Mutating a nanobody against a phosphopantetheinyl transferase

The target is a 4'-phosphopantetheinyl transferase domain-containing protein from Bacillota, possibly a single domain of it: MKLYTINTEPLRILDIFETRIKELPEVRATKARGYRLAKDRALSLGAGLLLNQALRESGIDPVTAEFDATEGKKPRLTKHPDFHFSISHSEAFAILGVGDAPVGVDIEKISPVPLDIARQYFFKGEYTYLMALPEAQRTLGFYRLWTLKESFMKAVGLGFQLPLNQFEIIMTAPIQVKQQVNRHDYAFTEYQTLPDYCISSCEQL

The starting binder is a nanobody: QVQLVESGGGLVQAGGSLRLSCAASGFTFVFAKMYWYRQAPGKEREWVAAIGAINDSAEYADSVKGRFTISRDNAKNTVYLQMNSLKPEDTAVYYCYVFRDTDYWGQGTQVTVSA

Predicted structure:
């Protein structure tokens, strides 16, 4: 699994946006142009640029690539079933994960959070783990769990439909998951390249 | 299944108020950033407001700041749009929206503001 990252703040500048949007296929360019806020347009464009880069590095022409983006389904390439990808963005950054098997990625900007949310919605063992951390580390612990859980949900391909309390992230080295959603095994990676963000990936083994 | 169902639209005179609701199901609502969009006849769909996941941080399009308020009730899995001081140019179909790897749109609710 390979992770791609782009800072989209420069893409908020109209001249740069208009130059770079020409690199996208018309369907994706039309979607990116449809966002009224410079921030949202930049995130959509940035995700498209990362996908073009990954397609080219995989020997796939981004101009002719055909996507199935059926509502309620994770986007996929129709003619390249072995090209698995996952997109996430938060604030200034977009990320893309690519692999030969199902992958999921998640990025979240770290901000204050009421930890009672973890008590209500995370697995009980995860909440116990959070409350065992020193208080100064609990917000980071929450975002680590949240991005790891989201990356798993995306890798499984059920997305929003998988309840967060149906599986448990085990905060060991390496990170593990206890789950009964399927018979597959999963590997996790955390990325510390952006200190104000949590970034996690999950890949099916 | 992810479902988003809007309600509360209708006909109202300029200067009036409406409250839109979007009932969400099929996902863990508190972890989702929720959006309102609108589409006037013959125009492209445009963003109106957003409310953040986890916390209730709100963002607004310039055209509605000070008149519209987005809110959420996590216990009811519902996002709201309180629309005050309505203008004829607010006439549109209003859509609830959430993104996770793909777009999820509601069916929309019509808001018509007469002069």
């Amino acid at each position: 699994m390979k992770l791609y990252t782009i800072n989209t703040e420069p893409l908020r500048i109209l001249d740069i946006f208009e130059t770079r949007i020409k690199e996208l296929p018309e369907v994706r360019a039309t979607k990116a142009r449809g966002y009224r806020l410079a921030k949202d347009r930049a995130l959509s464009l940035g995700a498209g640029l990362l996908l073009n880069q990954a397609l080219r590095e995989s020997g796939i022409d981004p101009v002719t690539a055909e996507f199935d983006a059926t509502e309620g389904k994770k986007p996929r390439l129709t003619k390249h079933p072995d090209f698995h990808f996952s997109i996430s963005h938060s604030e200034a950054f977009a990320i893309l994960g690519v692999g030969d098997a199902p992958v999921g990625v998640d990025i979240e900007k770290i901000s204050p959070v009421p930890l009672d949310i973890a008590r209500q919605y995370f697995f009980k063992g995860e909440y116990t783990y959070l409350m065992a951390l020193p208080e100064a580390q609990r917000t980071l612990g929450f975002y680590r769990l949240w991005t790891l859980k989201e990356s798993f949900m995306k890798a499984v391909g059920l997305g929003f439909q998988l309840p967060l309390n149906q599986f448990e992230i085990i905060m060991t080295a390496p990170i593990q998951v206890k789950q009964q959603v399927n018979r597959h095994d999963y590997a996790f990676t955390e990325y510390q390249t952006l200190p104000d963000y949590c970034i996690s990936s999950c890949e099916q083994l | 299944q992810v479902q988003l169902v809007e309600s509360g639209g209708g006909l109202v005179q300029a200067g009036g108020s409406l409250r839109l609701s979007c009932a969400a199901s099929g996902f863990t609502f508190v972890f989702a950033k929720m959006y309102w969009y609108r589409q006037a006849p013959g125009k492209e769909r445009e963003w109106v407001a957003a409310i953040g996941a986890i916390n209730d941080s709100a963002e607004y399009a310039d055209s509605v700041k000070g008149r519209f308020t987005i809110s959420r009730d996590n216990a009811k899995n519902t996002v709201y749009l309180q629309m005050n001081s309505l203008k004829p140019e607010d006439t549109a179909v209003y859509y609830c929206y959430v993104f996770r790897d793909t777009d999820y749109w509601g069916q929309g609710t019509q808001v018509t503001v007469s002069a």

On the target, the site combines a hydrophobic patch (Ile117, Tyr121, Phe122, Phe142, Trp146), a loop running through Phe160 to Leu164, and a polar region around Glu71, Lys74, Glu150 and Lys154. The binder's CDR1 and CDR2 cover the patch, CDR3 meets the polar region, and both CDR1 and CDR3 touch Phe160. Numbering is sequential along each chain, with no antibody scheme. Every structure and outcome here is computed, not measured.

Trial 1 makes F27Y in CDR1, where the binder's Phe27 packs against target Phe160. In silico, it ties with the starting design, which remains the running best. The tyrosine only grazes Phe160, so close packing here seems dispensable.

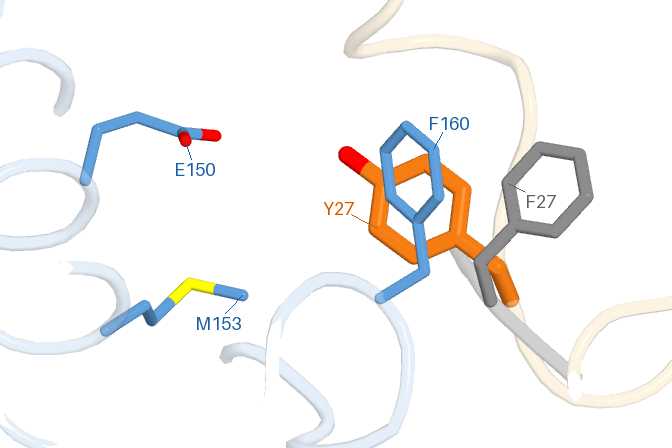
F27Y near target Glu150, Met153 and Phe160, with the old side chain gray, the new one orange and target residues blue. These views use one predicted model apiece and draw its polar contacts as dashes; the description keeps to bonds found in a majority of the models.

Trial 2, D103H, replaces a CDR3 aspartate that forms a salt bridge with target Lys31. The variant underperforms in silico and is dropped. Histidine still hydrogen-bonds to Lys31, but probably offers a lysine less than a negative charge does.

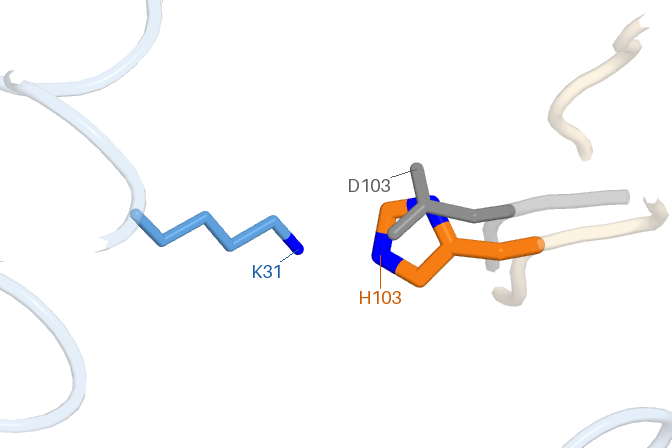
D103H beside target Lys31.

Trial 3, Y104F, removes the hydroxyl from a CDR3 ring lying against target Gly72 and Phe160. Computed performance is about level, and the running best stands. Phenylalanine keeps the Gly72 contact though not Phe160, suggesting that the hydroxyl matters little in this design.

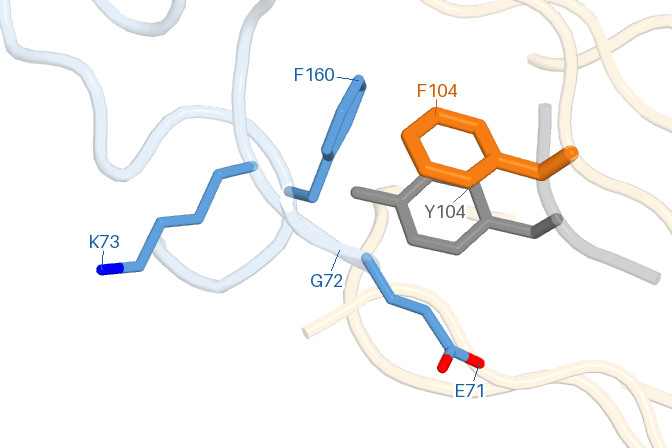
Y104F with target Glu71, Gly72, Lys73 and Phe160.

Trial 4 makes R100N in CDR3. The binder's Arg100 forms a salt bridge with target Glu150 and packs on Phe160 and Lys154, close to that lysine's like charge. The mutant outperforms in silico and becomes the running best. Asparagine packs on Phe160 and hydrogen-bonds to its backbone, and the binder's Thr28 gains a backbone hydrogen bond to the same residue. Relief of repulsion and a closer fit to this loop plausibly outweigh the lost salt bridge.

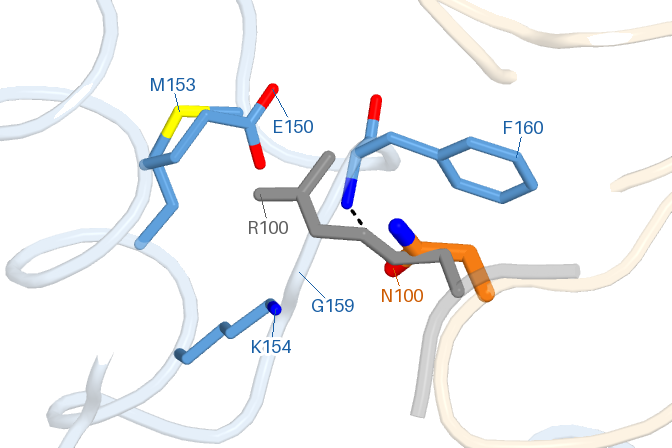
R100N among target Glu150, Lys154 and Phe160.

Trial 5 combines I54H, D103V and Y104G. In the running best, the binder's Ile54 packs on target Val113, Ile117 and Trp146, Asp103 only brushes Lys31 and Glu71, and Tyr104 packs on Gly72 and Phe160 while hydrogen-bonding to Gln161. The combination underperforms heavily in silico and is discarded. The pose moves, neither His54 nor Gly104 holds a steady contact, and Val103 barely reaches target Glu71. Losing packing at two separate places is a likely cause, though the blame cannot be divided.

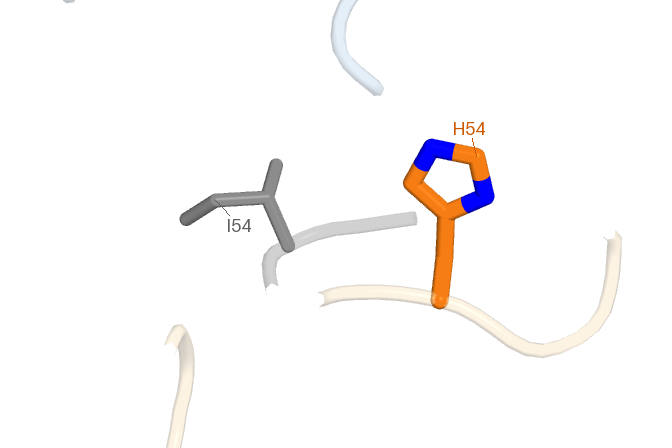
I54H with the old binder laid onto the new pose and no target residue near enough to draw.

Trial 6 makes Y104A alone, trimming the ring that meets target Gly72, Phe160 and Gln161. It underperforms the running best in silico. Alanine finds no stable partner, the binder shifts, and its Thr28 loses the backbone bond to target Phe160. Since phenylalanine was tolerated earlier, the ring is probably what steadies the pose.

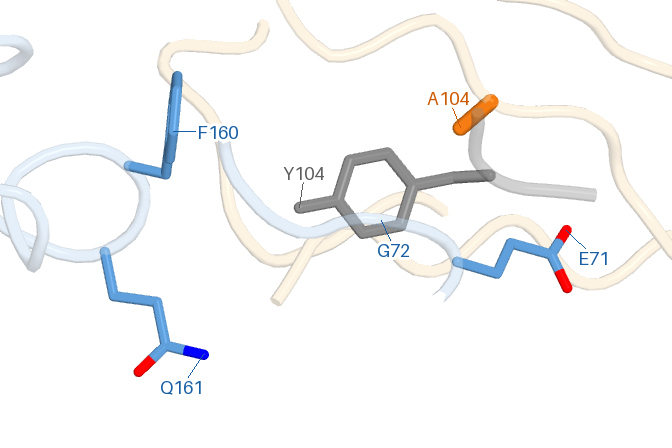
Y104A with target Glu71, Gly72, Phe160 and Gln161.

Trial 7, F31Y, adds a hydroxyl to a CDR1 ring surrounded by target Ile117, Tyr121, Phe122, Phe142, Trp146 and Leu164. In silico the change underperforms, and it is not kept. Tyrosine hydrogen-bonds to the Trp146 backbone and packs on Trp146, Glu150 and Leu164, but leaves the other four residues. The hydroxyl appears to draw the ring out of its hydrophobic pocket.

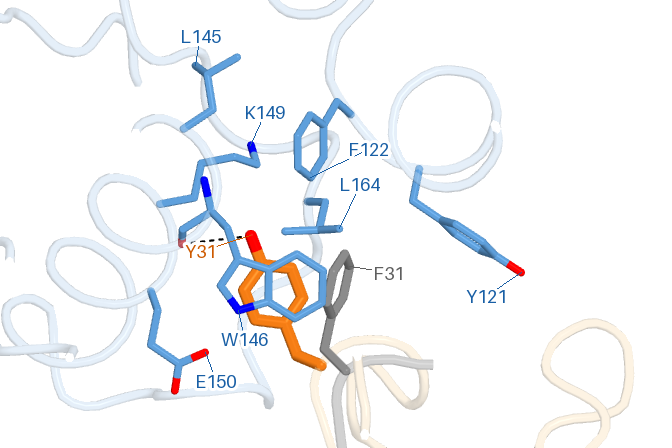
F31Y among target Tyr121, Phe122, Trp146, Glu150 and Leu164.

Trial 8 joins F27L, V30F and F31Y. The binder's Phe27 touches target Phe160, Val30 touches Ile117 and Tyr121, and Phe31 fills the pocket. This set underperforms by a wide margin in silico. Leu27 retains target Phe160 and Phe30 spreads onto Trp146 and Leu164, while Tyr31 turns toward Glu108 and Glu150. The larger Phe30 may compete for the pocket, but it is not tested alone.

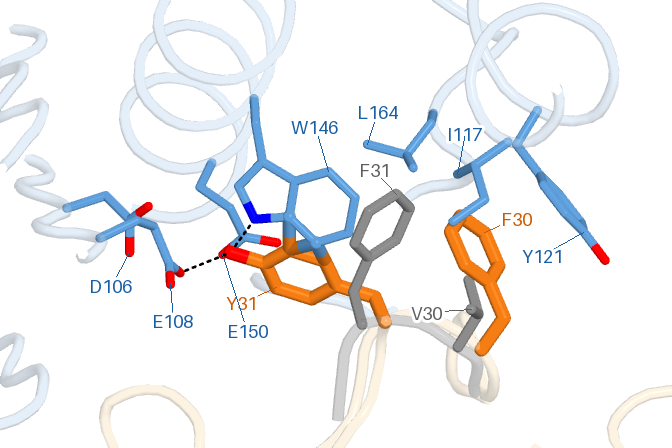
F31Y and V30F with target Glu108, Ile117, Tyr121, Trp146 and Glu150.

Trial 9, F31V, swaps the same pocket-filling ring for a small branched side chain. The result underperforms in silico, so Phe31 stays. Valine touches target Trp146, Phe160 and Leu164 but misses Ile117, Tyr121, Phe122 and Phe142. The pocket seems to need size as well as hydrophobicity.

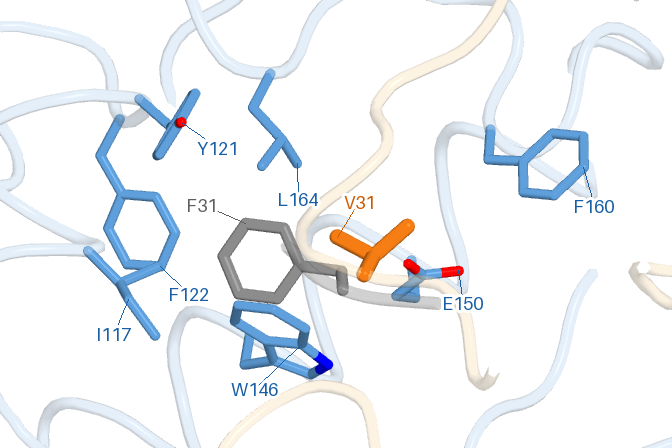
F31V with target Ile117, Tyr121, Phe122, Trp146, Phe160 and Leu164.

Trial 10, D101E, lengthens a CDR3 acid that rests against target Lys74. It outperforms the running best in silico and takes its place. Glutamate forms a salt bridge with Lys74, hydrogen-bonds to Ser86 and also packs on Lys154. The extra methylene likely supplies the reach to engage these neighbours.

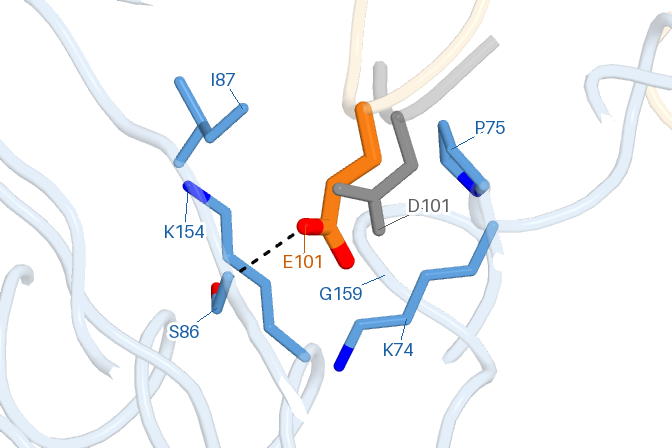
D101E with target Lys74, Ser86 and Lys154.

Trial 11 makes T28N in CDR1. The binder's Thr28 packs on target Tyr121 and Leu164 and shares a backbone hydrogen bond with Phe160. The two designs come out about even in silico, and threonine stays. Asparagine adds hydrogen bonds to the backbones of target Phe160, Leu162 and Leu164 but gives up Tyr121, so gain and loss may cancel.

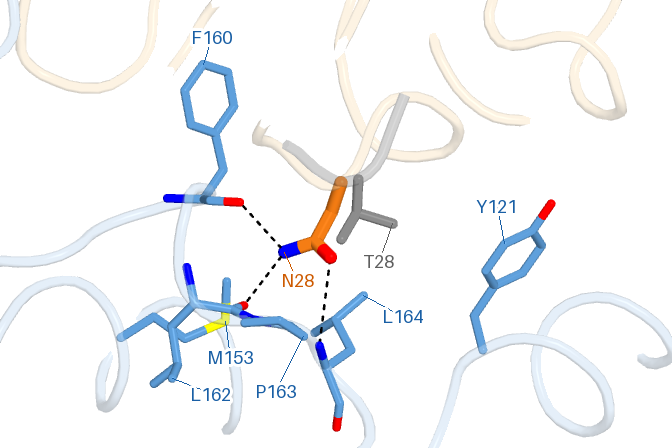
T28N with target Tyr121, Phe160, Leu162 and Leu164.

Trial 12 applies E101Q, T102E and Y104E. The binder's Glu101 engages target Lys74, Ser86 and Lys154, Thr102 packs on Gly72 and Lys73, and Tyr104 meets Gly72, Phe160 and Gln161. In silico, the trio underperforms severely. The pose changes, Gln101 and Glu102 make only glancing contacts, and Glu104 sits near the like charge of target Glu71. Repulsion, the missing ring and the lost salt bridge could all contribute.

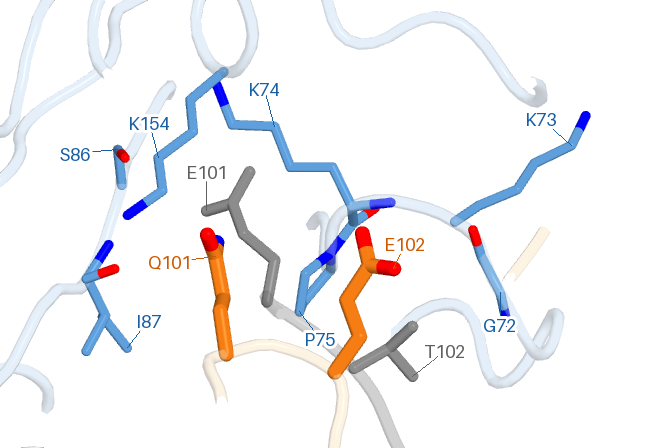
E101Q and T102E with target Gly72, Lys73, Lys74, Ser86 and Lys154.

Trial 13 brings together A32L, D103P and Y104K. The binder's Ala32 touches target Phe160, Asp103 has only faint contacts, including Lys31 and Glu71, and Tyr104 lies on Gly72 and Phe160. This design, too, greatly underperforms in silico. Leu32 keeps target Phe160, Pro103 skims Glu71, and Lys104 forms a salt bridge with Glu71. That bridge does not rescue the set, which may suffer from the lost ring or a proline-constrained loop.

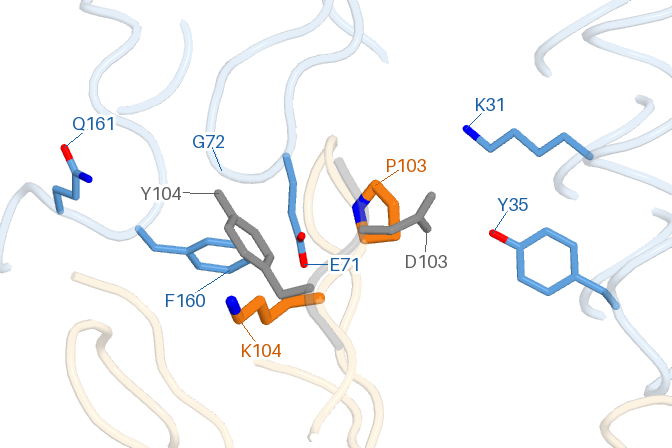
Y104K and D103P with target Lys31, Glu71, Gly72, Phe160 and Gln161.

Trial 14 makes F27I, T28E and E101I. The binder's Phe27 and Thr28 lie along the target's Phe160 loop, while Glu101 pairs with Lys74. Performance in silico is essentially unchanged, as is the running best. Ile27 keeps target Phe160, Glu28 packs along the loop and hydrogen-bonds to the Leu164 backbone, and Ile101 packs on Lys74 and Leu158. New packing may offset both the lost salt bridge and some pocket contacts shed by the binder's Phe31, so charge at 101 looks negotiable.

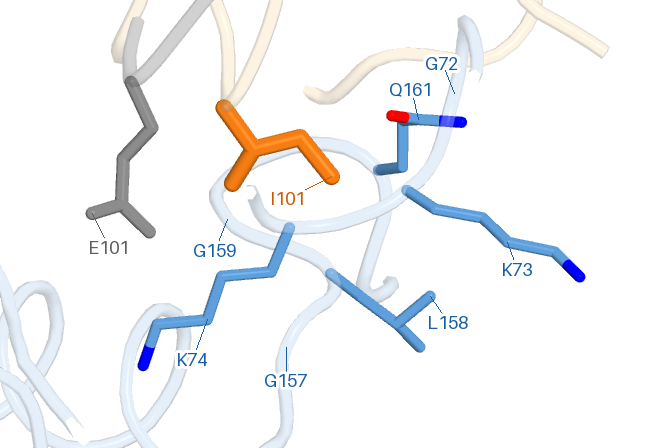
E101I with target Lys74, Leu158 and Gly159.

Trial 15 tests G26N, F27R and T102V. The binder's Gly26 grazes target Gln161, Phe27 packs on Phe160, and Thr102 on Gly72 and Lys73. Together the mutations underperform in silico. Asn26 has no lasting contact, Arg27 keeps target Phe160, and Val102 adds Lys74. The direct contacts explain little, although the binder's Thr28 loses its backbone bond to target Phe160, perhaps because CDR1 changes shape.

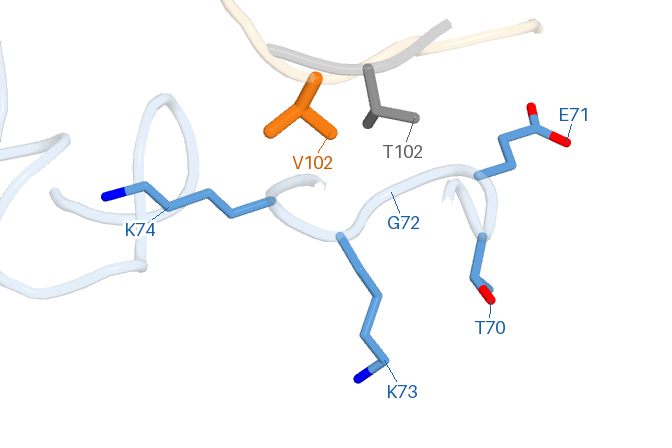
T102V with target Gly72, Lys73 and Lys74.

Trial 16 combines F27Y, T28V and N100K. All three original residues contact target Phe160, with Thr28 and Asn100 hydrogen-bonded to its backbone. The variant underperforms in silico and is set aside. Tyr27 still packs on target Phe160, Val28 disengages, and Lys100 trades the backbone bond for a salt bridge with Glu150. As in trial 4, that bridge seems a poor substitute for holding the loop, though no mutation is isolated here.

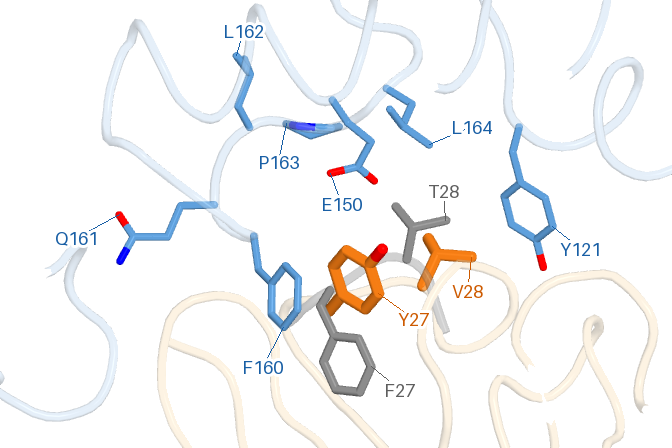
F27Y and T28V with target Tyr121, Phe160, Leu162 and Leu164.

Trial 17 makes F27Y, T28N and D56G. The binder's Phe27 and Thr28 sit against the target's Phe160 loop, while Asp56 in CDR2 has no steady contact. The set outperforms in silico, giving a new running best. Tyr27 packs on target Phe160, and Asn28 hydrogen-bonds to the backbones of Phe160 and Leu162. Gly56 makes no steady contact either, but the binder's nearby Ile54 gains target Pro114 and Phe142. Glycine may let CDR2 settle onto the patch. F27Y and T28N were each neutral earlier, but D56G is never tried alone, so the credit belongs to the combination.

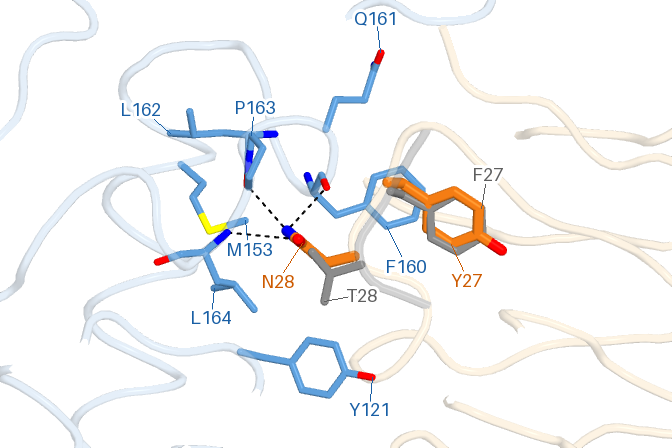
T28N and F27Y with target Tyr121, Phe160, Leu162 and Leu164.

Trial 18 applies F31S, Y35R and N100R. The binder's Phe31 fills the pocket, its Tyr35 grazes target Asp40, and Asn100 bonds to the Phe160 backbone. In silico, the design underperforms drastically and is rejected. The pose slides, Ser31 touches target Trp146 and hydrogen-bonds to Glu150, Arg35 has no steady partner, and Arg100 again pairs with Glu150 beside Lys154. Emptying the pocket while restoring that repulsion is a plausible explanation.

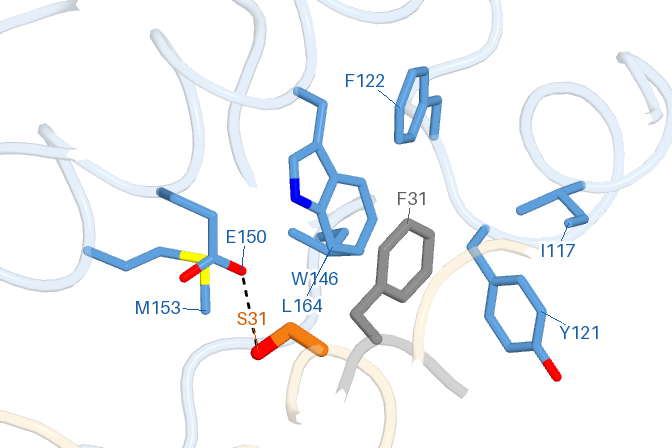
F31S with target Ile117, Tyr121, Phe122, Trp146 and Glu150.

The overall best comes from trial 17 and carries F27Y, T28N, D56G, R100N and D101E. It far outperforms the start in silico, with a confidently predicted interface: QVQLVESGGGLVQAGGSLRLSCAASGYNFVFAKMYWYRQAPGKEREWVAAIGAINGSAEYADSVKGRFTISRDNAKNTVYLQMNSLKPEDTAVYYCYVFNETDYWGQGTQVTVSA

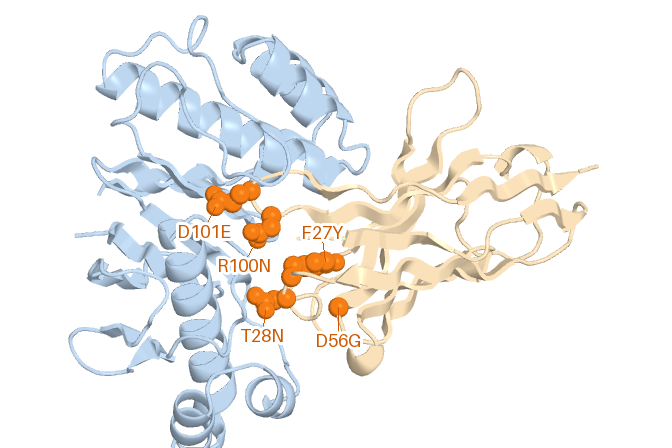
The final complex, with the target pale blue, the binder pale orange and side chains that differ from the start as orange spheres.

The predictions favor a binder that fills the hydrophobic patch around target Trp146 and holds the Phe160 loop. On the binder, the patch calls for phenylalanine at 31, flanked by the hydrophobic Val30 and Ile54. The loop favors a short, neutral hydrogen-bonding side chain at 100 and backbone bonding from 28, while 27 accepts several hydrophobic residues. An aromatic ring at 104 appears to secure CDR3 against target Gly72. Position 101 favors glutamate over aspartate beside target Lys74 and Lys154, perhaps as much for reach as for charge, since the final model shows packing there without the salt bridge. Aspartate is preferred to histidine at 103, and glycine at 56 is supported only in combination.

The predictions argue against shrinking or adding polarity to binder position 31, removing the ring at 104, and placing a positive charge at 100. A new salt bridge or hydrogen bond is no sure gain when it displaces the contacts that hold the pose.